The target was a UrcA family protein from Burkholderiales, possibly a single domain of it. Its site was formed mostly by helices, which presented hydrophobic side chains among charged and polar ones. The binder was a 63-residue minibinder with three helices.

Target sequence: MKHFFLFCAGLVMTGTLLAPGAGHAQGMPGAGSYSLKTVEAIPIPRDEHLKLWREVALKQCTDARKRFNLAPDQCLQVIAAKADACSVKLAPETPEMVRTTAAAKDVGRKYLHCAVPYYFCKGVEVKSEVEVLAQCK

Starting binder sequence: NEYEDIFDRYFNGEITAEELFDLFSSFLFDMLRGGSFSDEEEEIFLRLLFIFLSSAKRGFLFQ

The predicted pose of the binder on its target:
């Protein structure tokens, strides 16, 4: 009897396959169903994931003078060096395959905190607004 | 809406994954350093993450 329910769905089996979304994809994902499936649909190797965050970190040098008080070339050198060290430090803490959005966000947050400086005063890195006010005078 | 227009242009082939990355790398950075974000911001973040990771895997980004 349960197998005959599959046969009725099987009438639409080609139709279901041709319109697989009729039952599932039309079940309009509520808010956030893209978010839950994005990384799970594409498990990403650790190295590719760390490479993305490295490129995000380096891209912040587009606005290096405003963000960090560095010349663009200085910014690239500083962040590349930090990013290389951070990739080594974070690789053991990063899953071999990143499979969830929560894991992806956690890796990204840790990487960018590690690789991207707060600010510089007269060529010296400072790590807080308090230090900026004290040292950039 | 502004974001949907940009995503539409990406999916229509009017802008590349690299151009999209140039537009949104700071958004990714600020979102992760800032800590919390709205449901809309999270949706945008995850759509970008999906696009960039799939594009990087295929070699269309960060060559």
């Amino acid at each position: 009897m349960k197998h005959f329910f599959l046969f009725c769905a099987g009438l639409v089996m080609t139709g279901t396959l041709l319109a697989p979304g009729a039952g599932h994809a039309q079940g309009m994902p509520g808010a956030g169903s893209y978010s839950l499936k994005t990384v799970e649909a594409i498990p990403i190797p650790r190295d590719e994931h760390l490479k993305l965050w490295r490129e995000v970190a380096l891209k912040q040098c587009t606005d290096a003078r405003k963000r960090f008080n560095l010349a663009p070339d200085q910014c690239l050198q500083v962040i590349a060096a930090k990013a290389d060290a951070c990739s080594v430090k974070l690789a053991p803490e990063t899953p071999e395959m990143v499979r969830t959005t929560a894991a992806a966000k956690d890796v990204g947050r840790k990487y960018l905190h590690c690789a991207v400086p707060y600010y510089f005063c007269k060529g010296v890195e400072v790590k807080s607004e308090v230090e900026v006010l004290a040292q950039c005078k | 809406n502004e974001y949907e227009d940009i995503f539409d242009r990406y999916f229509n082939g009017e802008i590349t994954a690299e151009e999209l990355f140039d537009l949104f790398s700071s958004f990714l950075f600020d979102m992760l350093r800032g800590g919390s974000f709205s449901d809309e911001e999270e949706e945008i973040f995850l759509r970008l993450l999906f696009i960039f990771l799939s594009s990087a895997k295929r070699g269309f980004l960060f060559q």

All structures and effects on binding were computed, not measured. Each design was compared with the parent sequence, the best one found up to that point.

The first change, F29D, replaced a ring on the binder's second helix that lay against target residues Gln60, Arg67, Leu112 and Val116. The model predicted a much weaker interface and could not place the binder reliably. A short, charged aspartate probably could not cover the hydrophobic surface of the leucine and valine.

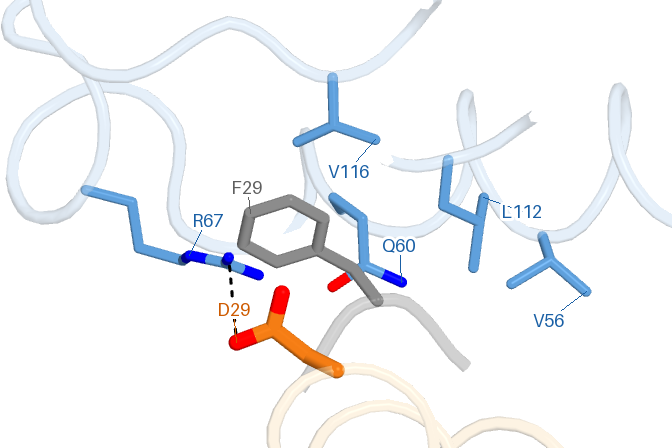
F29D near target Gln60, Arg67, Leu112 and Val116, with the old side chain gray, the new one orange and target residues blue. Here and below, any dashes link polar atoms that lie close in one sampled model; the description keeps to bonds found in a majority of the models.

L32E/L46T/L53G altered three binder leucines. Leu32 had contacted the target's Trp53, Lys105, Gly108, Arg109 and Leu112; on the third helix, Leu46 had met target Thr101, and Leu53 target Ile44, His49 and Leu52. With these changes applied, binding was presumably greatly reduced. No dependable pose emerged. Each substitution removed hydrophobic surface, but their effects could not be separated here.

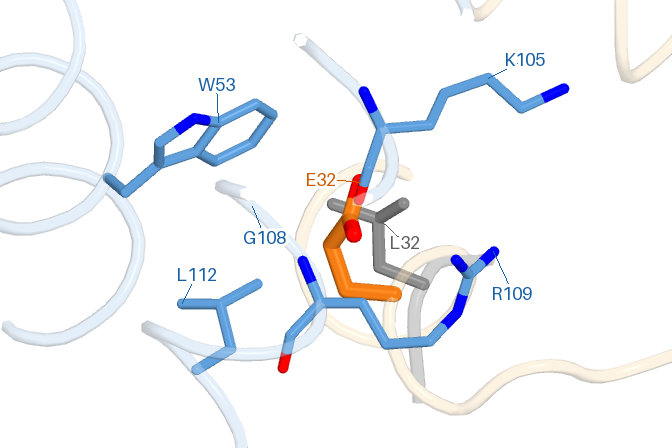
L32E, laid onto the parent's pose, near target Trp53, Lys105, Arg109 and Leu112.

L53G alone removed the side chain facing the target's Ile44, His49 and Leu52. This variant was expected to bind more weakly than the parent. The binder shifted, and the glycine only grazed target Ile42 and Ile44. Glycine likely left this hydrophobic patch unfilled, and it also tends to destabilize helices.

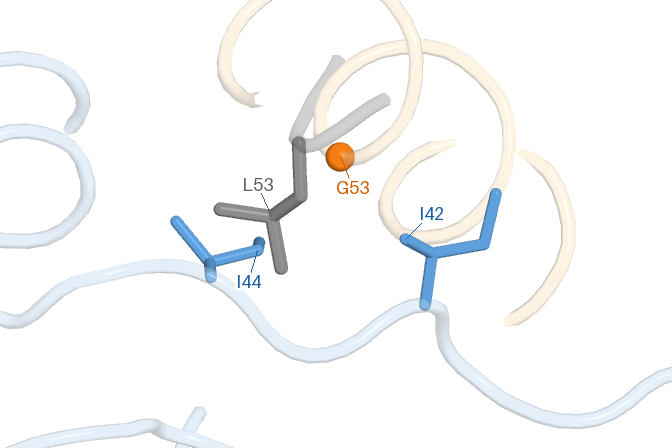
L53G near target Ile42 and Ile44, with the old binder laid onto the new pose.

L46T alone put a polar residue in place of the leucine beside target Thr101. Its predicted affinity came out behind the parent's. In a shifted pose, the threonine still touched Thr101 and added a hydrogen bond to target Lys105. That bond may not have repaid the cost of taking a hydroxyl out of water.

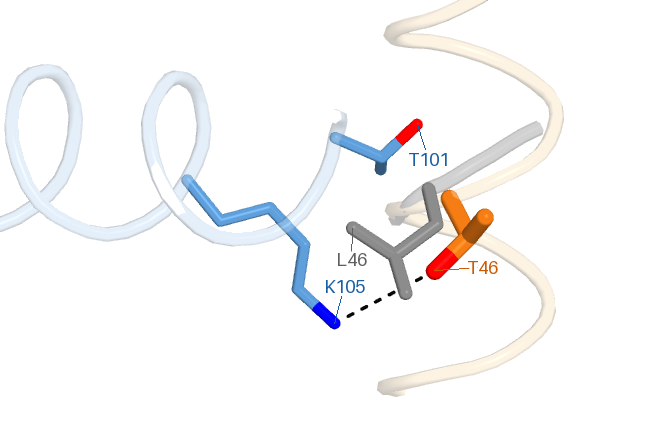
L46T near target Thr101 and Lys105, with the old binder laid onto the new pose.

F29W enlarged the ring that rested on the target's Gln60, Arg67, Leu112 and Val116. According to the model, the interface was greatly weakened, and the binder's placement became uncertain. Aromatic character was apparently not enough, perhaps because the indole was too large for the space.

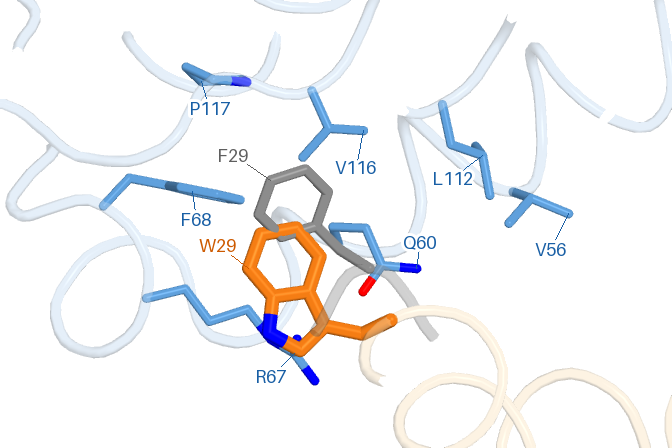
F29W near target Gln60, Arg67, Leu112 and Val116.

A56M lengthened a residue on the binder's third helix that had only brushed target Glu48. With this change, binding was presumably greatly enhanced. The pose adjusted, and the methionine lay against target Glu48, Lys51 and Leu52. Its flexible chain probably covered the leucine and the hydrocarbon portions of the two charged residues, beyond the reach of alanine. This design became the parent sequence.

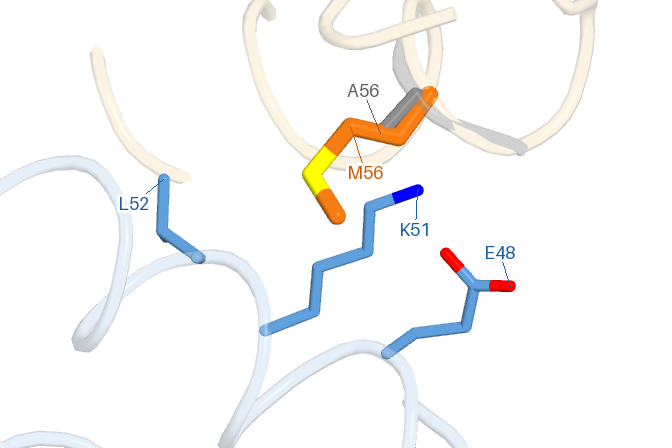
A56M near target Glu48, Lys51 and Leu52, with the old binder laid onto the new pose.

F29D was then made in the new parent, where the ring still met target Gln60, Arg67, Leu112 and Val116. The variant was expected to bind far more weakly. In a shifted pose, the aspartate made only marginal contact with Arg67, and the binder's Asp30 lost its salt bridge to that arginine. A nearby positive charge evidently did not make an acid a substitute for the ring.

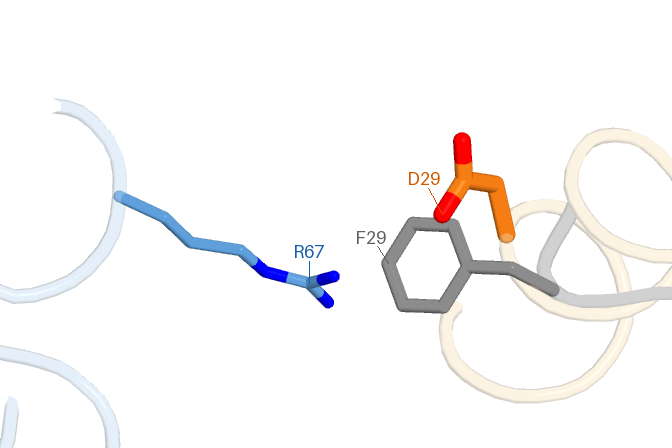
F29D near target Arg67, with the old binder laid onto the new pose.

F27K/L32M/L46V came next. Binder Phe27 had no persistent target contact, Leu32 sat among target Trp53, Lys105, Gly108, Arg109 and Leu112, and Leu46 touched target Leu36 and Thr101. The computed affinity came out ahead of the parent's. As the pose shifted, Lys27 stayed clear of the target, Val46 met target Ser35, and Met32 kept the leucine's neighbors. Both Met32 and binder Gly34 gained backbone hydrogen bonds with target Arg109, while binder Phe45 reached target Thr101 and binder Leu49 left target Trp53. The new bonds may have helped, although no single change could be credited. All three changes entered the parent sequence.

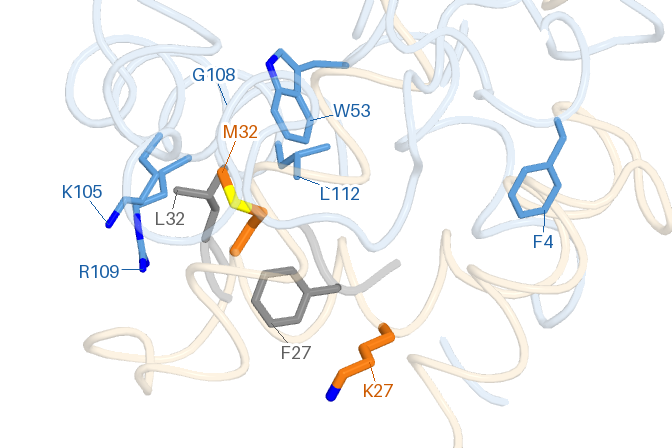
L32M and F27K, shown with target residues including Trp53, Lys105, Arg109 and Leu112.

F62W enlarged a ring in the binder's terminal loop that touched target Leu52 and Glu55. The model predicted a weaker interface. The tryptophan kept both contacts in a shifted pose and added a backbone hydrogen bond with target Lys51, so the contacts did not explain the decline.

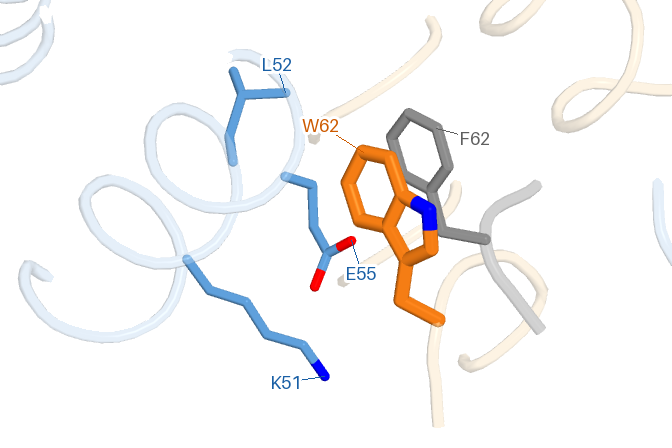
F62W near target Lys51, Leu52 and Glu55.

In D22M/F45E/V46L, the binder gave up Asp22, salt-bridged to target Lys59; Phe45, set against target Trp53, Thr101, Ala104 and Lys105; and Val46, beside target Ser35. With these changes, binding was presumably much reduced. Met22 touched Lys59 but could not pair with its charge, Glu45 made only a salt bridge to Lys105, and Leu46 returned to Thr101. The pose moved, and binder Gly34 and Gly35 lost their hydrogen bonds to target Arg109. Losing the aromatic ring was a plausible cause, though it was not tested alone.

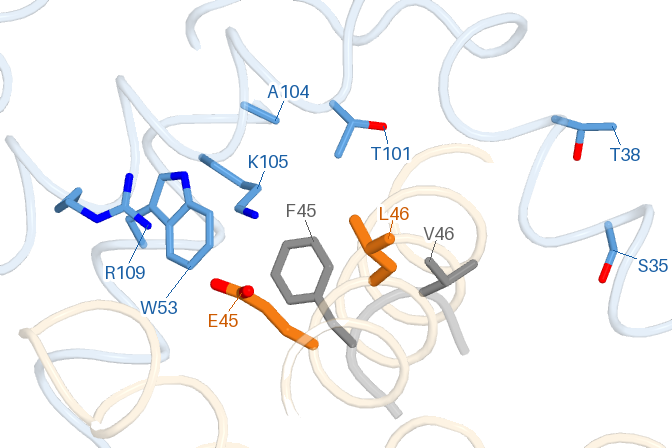
V46L and F45E near target Trp53, Thr101, Ala104 and Lys105.

F11S/L28F/M56L changed binder Phe11, which had no lasting target contact; Leu28, which touched target Trp53; and Met56, which lay along target Glu48, Lys51 and Leu52. This variant was expected to bind much more weakly than the parent. In the altered pose, Ser11 remained off the interface, Phe28 touched target Trp53 and Val56, and the binder's Leu56 no longer reached Leu52. The shorter reach may have mattered, as may the loss of a ring that could have supported the binder's own fold.

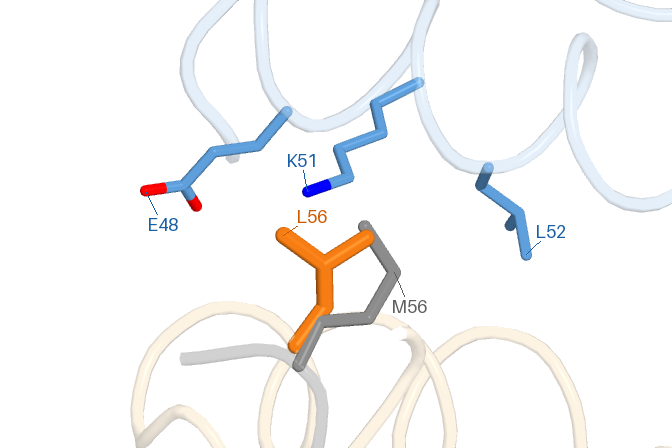
M56L near target Glu48, Lys51 and Leu52.

R33Y replaced an arginine on the second helix that had no consistent target contact in this parent. Its predicted affinity fell behind the parent's. The tyrosine lay against target Leu112 and His113 and hydrogen-bonded to the Leu112 backbone. However, the binder moved, breaking the backbone hydrogen bonds from its Ser25 to target Gln60 and from its Gly34 to target Arg109. These losses probably outweighed the local gain.

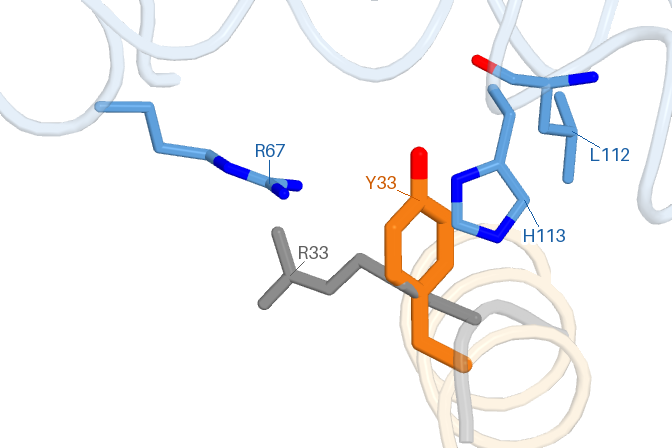
R33Y near target Arg67, Leu112 and His113.

S25T/L28F/F45W added bulk at three binder positions. Ser25 had contacted target Lys59 and Gln60, Leu28 target Trp53, and Phe45 target Trp53, Thr101, Ala104 and Lys105. The model indicated a greatly weakened interface. Thr25 lost the hydrogen bond to Gln60, Phe28 moved to target Val56, and Trp45 retained only Trp53 and Lys105. The combined bulk may have pushed the helices out of their earlier fit.

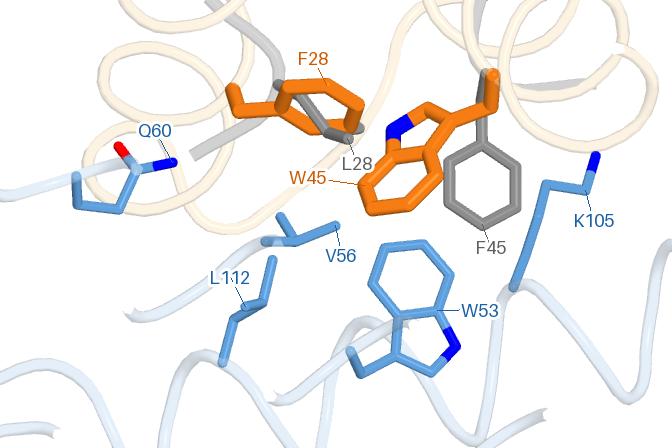
F45W and L28F near target Trp53, Val56 and Lys105, with the old binder laid onto the new pose.

D8Y altered a residue on the binder's first helix with no regular target contact. With this change, binding was presumably maintained. The pose shifted, but the tyrosine found no steady partner either, suggesting that this position lay outside the interface. The parent was kept.

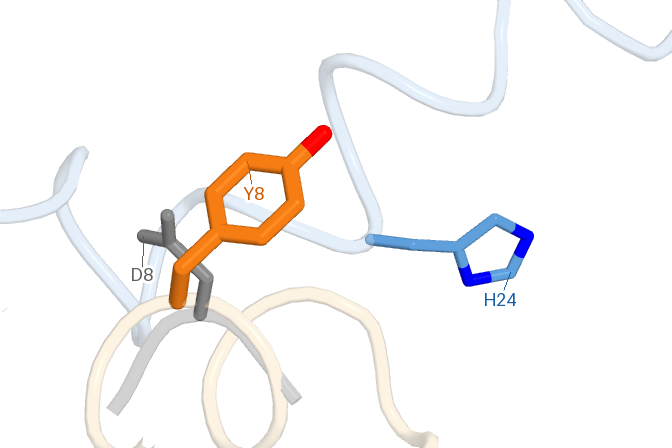
D8Y, shown with target His24.

R47K/R58P/F62N changed binder Arg47, which grazed target Tyr34; Arg58, which had no stable contact; and Phe62, which rested on target Leu52 and Glu55. The variant was expected to bind far more weakly. In a shifted pose, Lys47 lay against Tyr34, but neither Pro58 nor Asn62 engaged the target. Loss of the ring, distortion of the third helix by proline, or both could have been responsible.

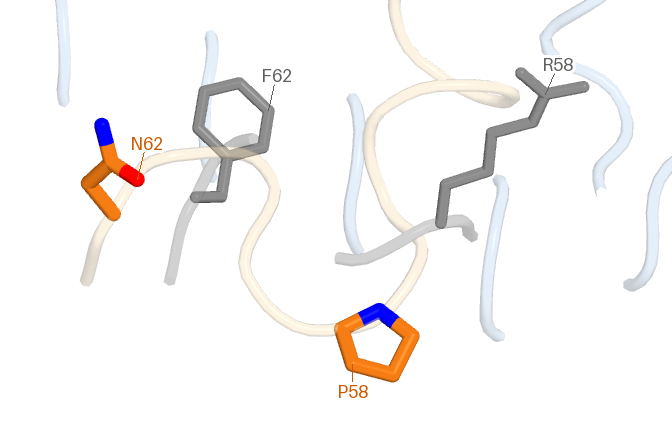
F62N and R58P, with the old binder laid onto the new pose and no target residue close enough to draw.

D22E lengthened the binder acid paired with target Lys59. Its computed affinity came out about even with the parent's. Glutamate preserved both the contact and the salt bridge, suggesting that either length of acid could serve. The change was not carried forward.

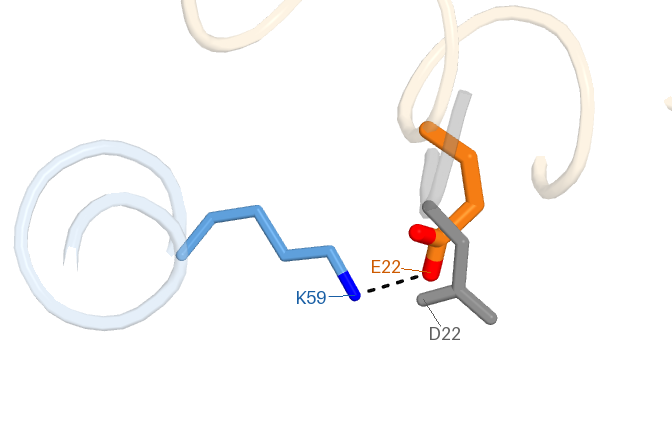
D22E near target Lys59.

V46A trimmed the binder side chain beside target Ser35. The model predicted an essentially intact interface, and the parent was retained. The alanine touched target Leu36 instead. Bulk seemed dispensable here, so the earlier decline with threonine more likely reflected polarity than size, although that comparison involved a different parent.

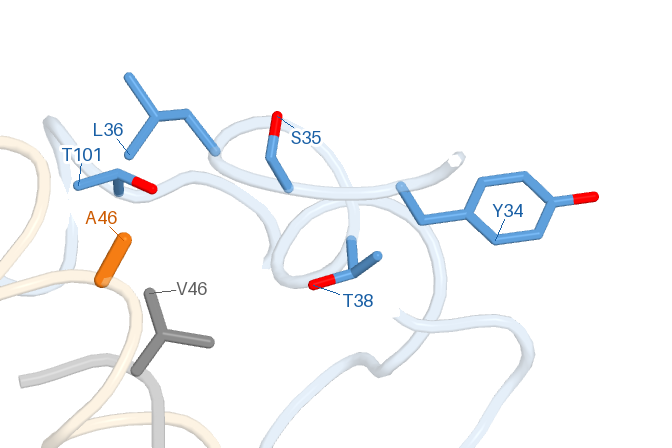
V46A near target Ser35, Leu36 and Thr101.

R58E reversed a charge on the third helix, at a position without steady target contact. With this change, binding was presumably about the same. The glutamate also stayed clear of the target, which probably explained the tolerance, although the pose shifted and some neighboring contacts were exchanged. The parent again stood.

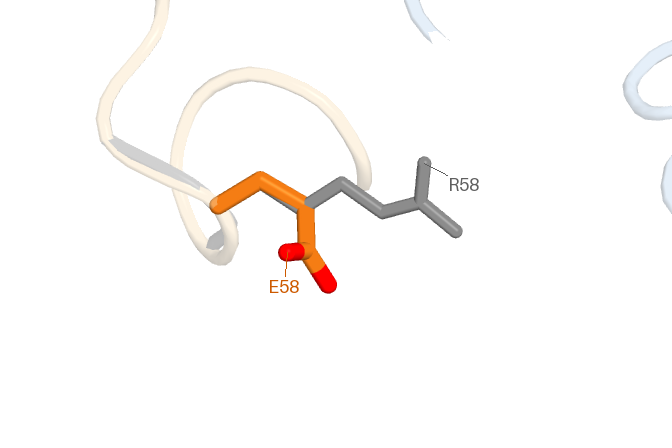
R58E, with the old binder laid onto the new pose and no target residue close enough to draw.

The best design overall was therefore F27K/L32M/L46V/A56M. It had a confidently modelled interface and was predicted to bind far better than the starting sequence.

Final binder sequence: NEYEDIFDRYFNGEITAEELFDLFSSKLFDMMRGGSFSDEEEEIFVRLLFIFLSSMKRGFLFQ

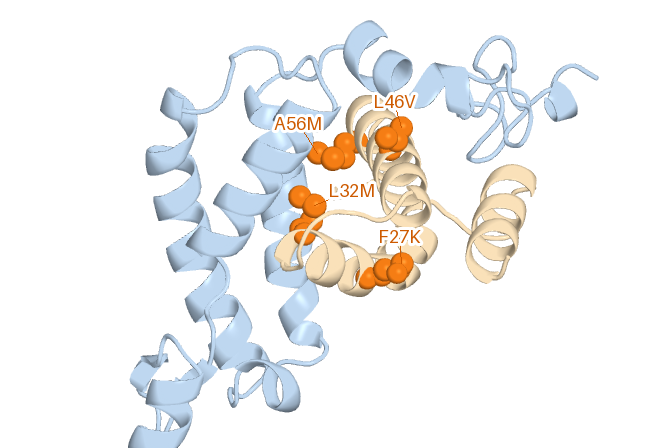
The final complex, with the target pale blue, the binder pale orange and side chains that differ from the start as orange spheres.

The predictions favored a binder whose second and third helices carried fitted hydrophobic side chains. The clearest preferences were phenylalanine at binder position 29, against target Leu112 and Val116; leucine at 53, against target Ile44 and Leu52; and methionine at 56, along target Glu48, Lys51 and Leu52. Phenylalanine was also preferred to tryptophan at 62. Binder Met32 and Phe45, both against target Trp53 and Lys105, were supported only by designs with several changes. Around this core, the favored designs kept an acid at binder position 22 for target Lys59, the salt bridge from binder Asp30 to target Arg67, and backbone hydrogen bonds with target Gln60 and Arg109. Binder position 46 accepted small nonpolar residues, while 8 and 58 tolerated the single substitutions tried. The predictions argued against replacing interface hydrophobes with polar residues or glycine, enlarging fitted rings to tryptophan, and adding a contact at the expense of existing ones.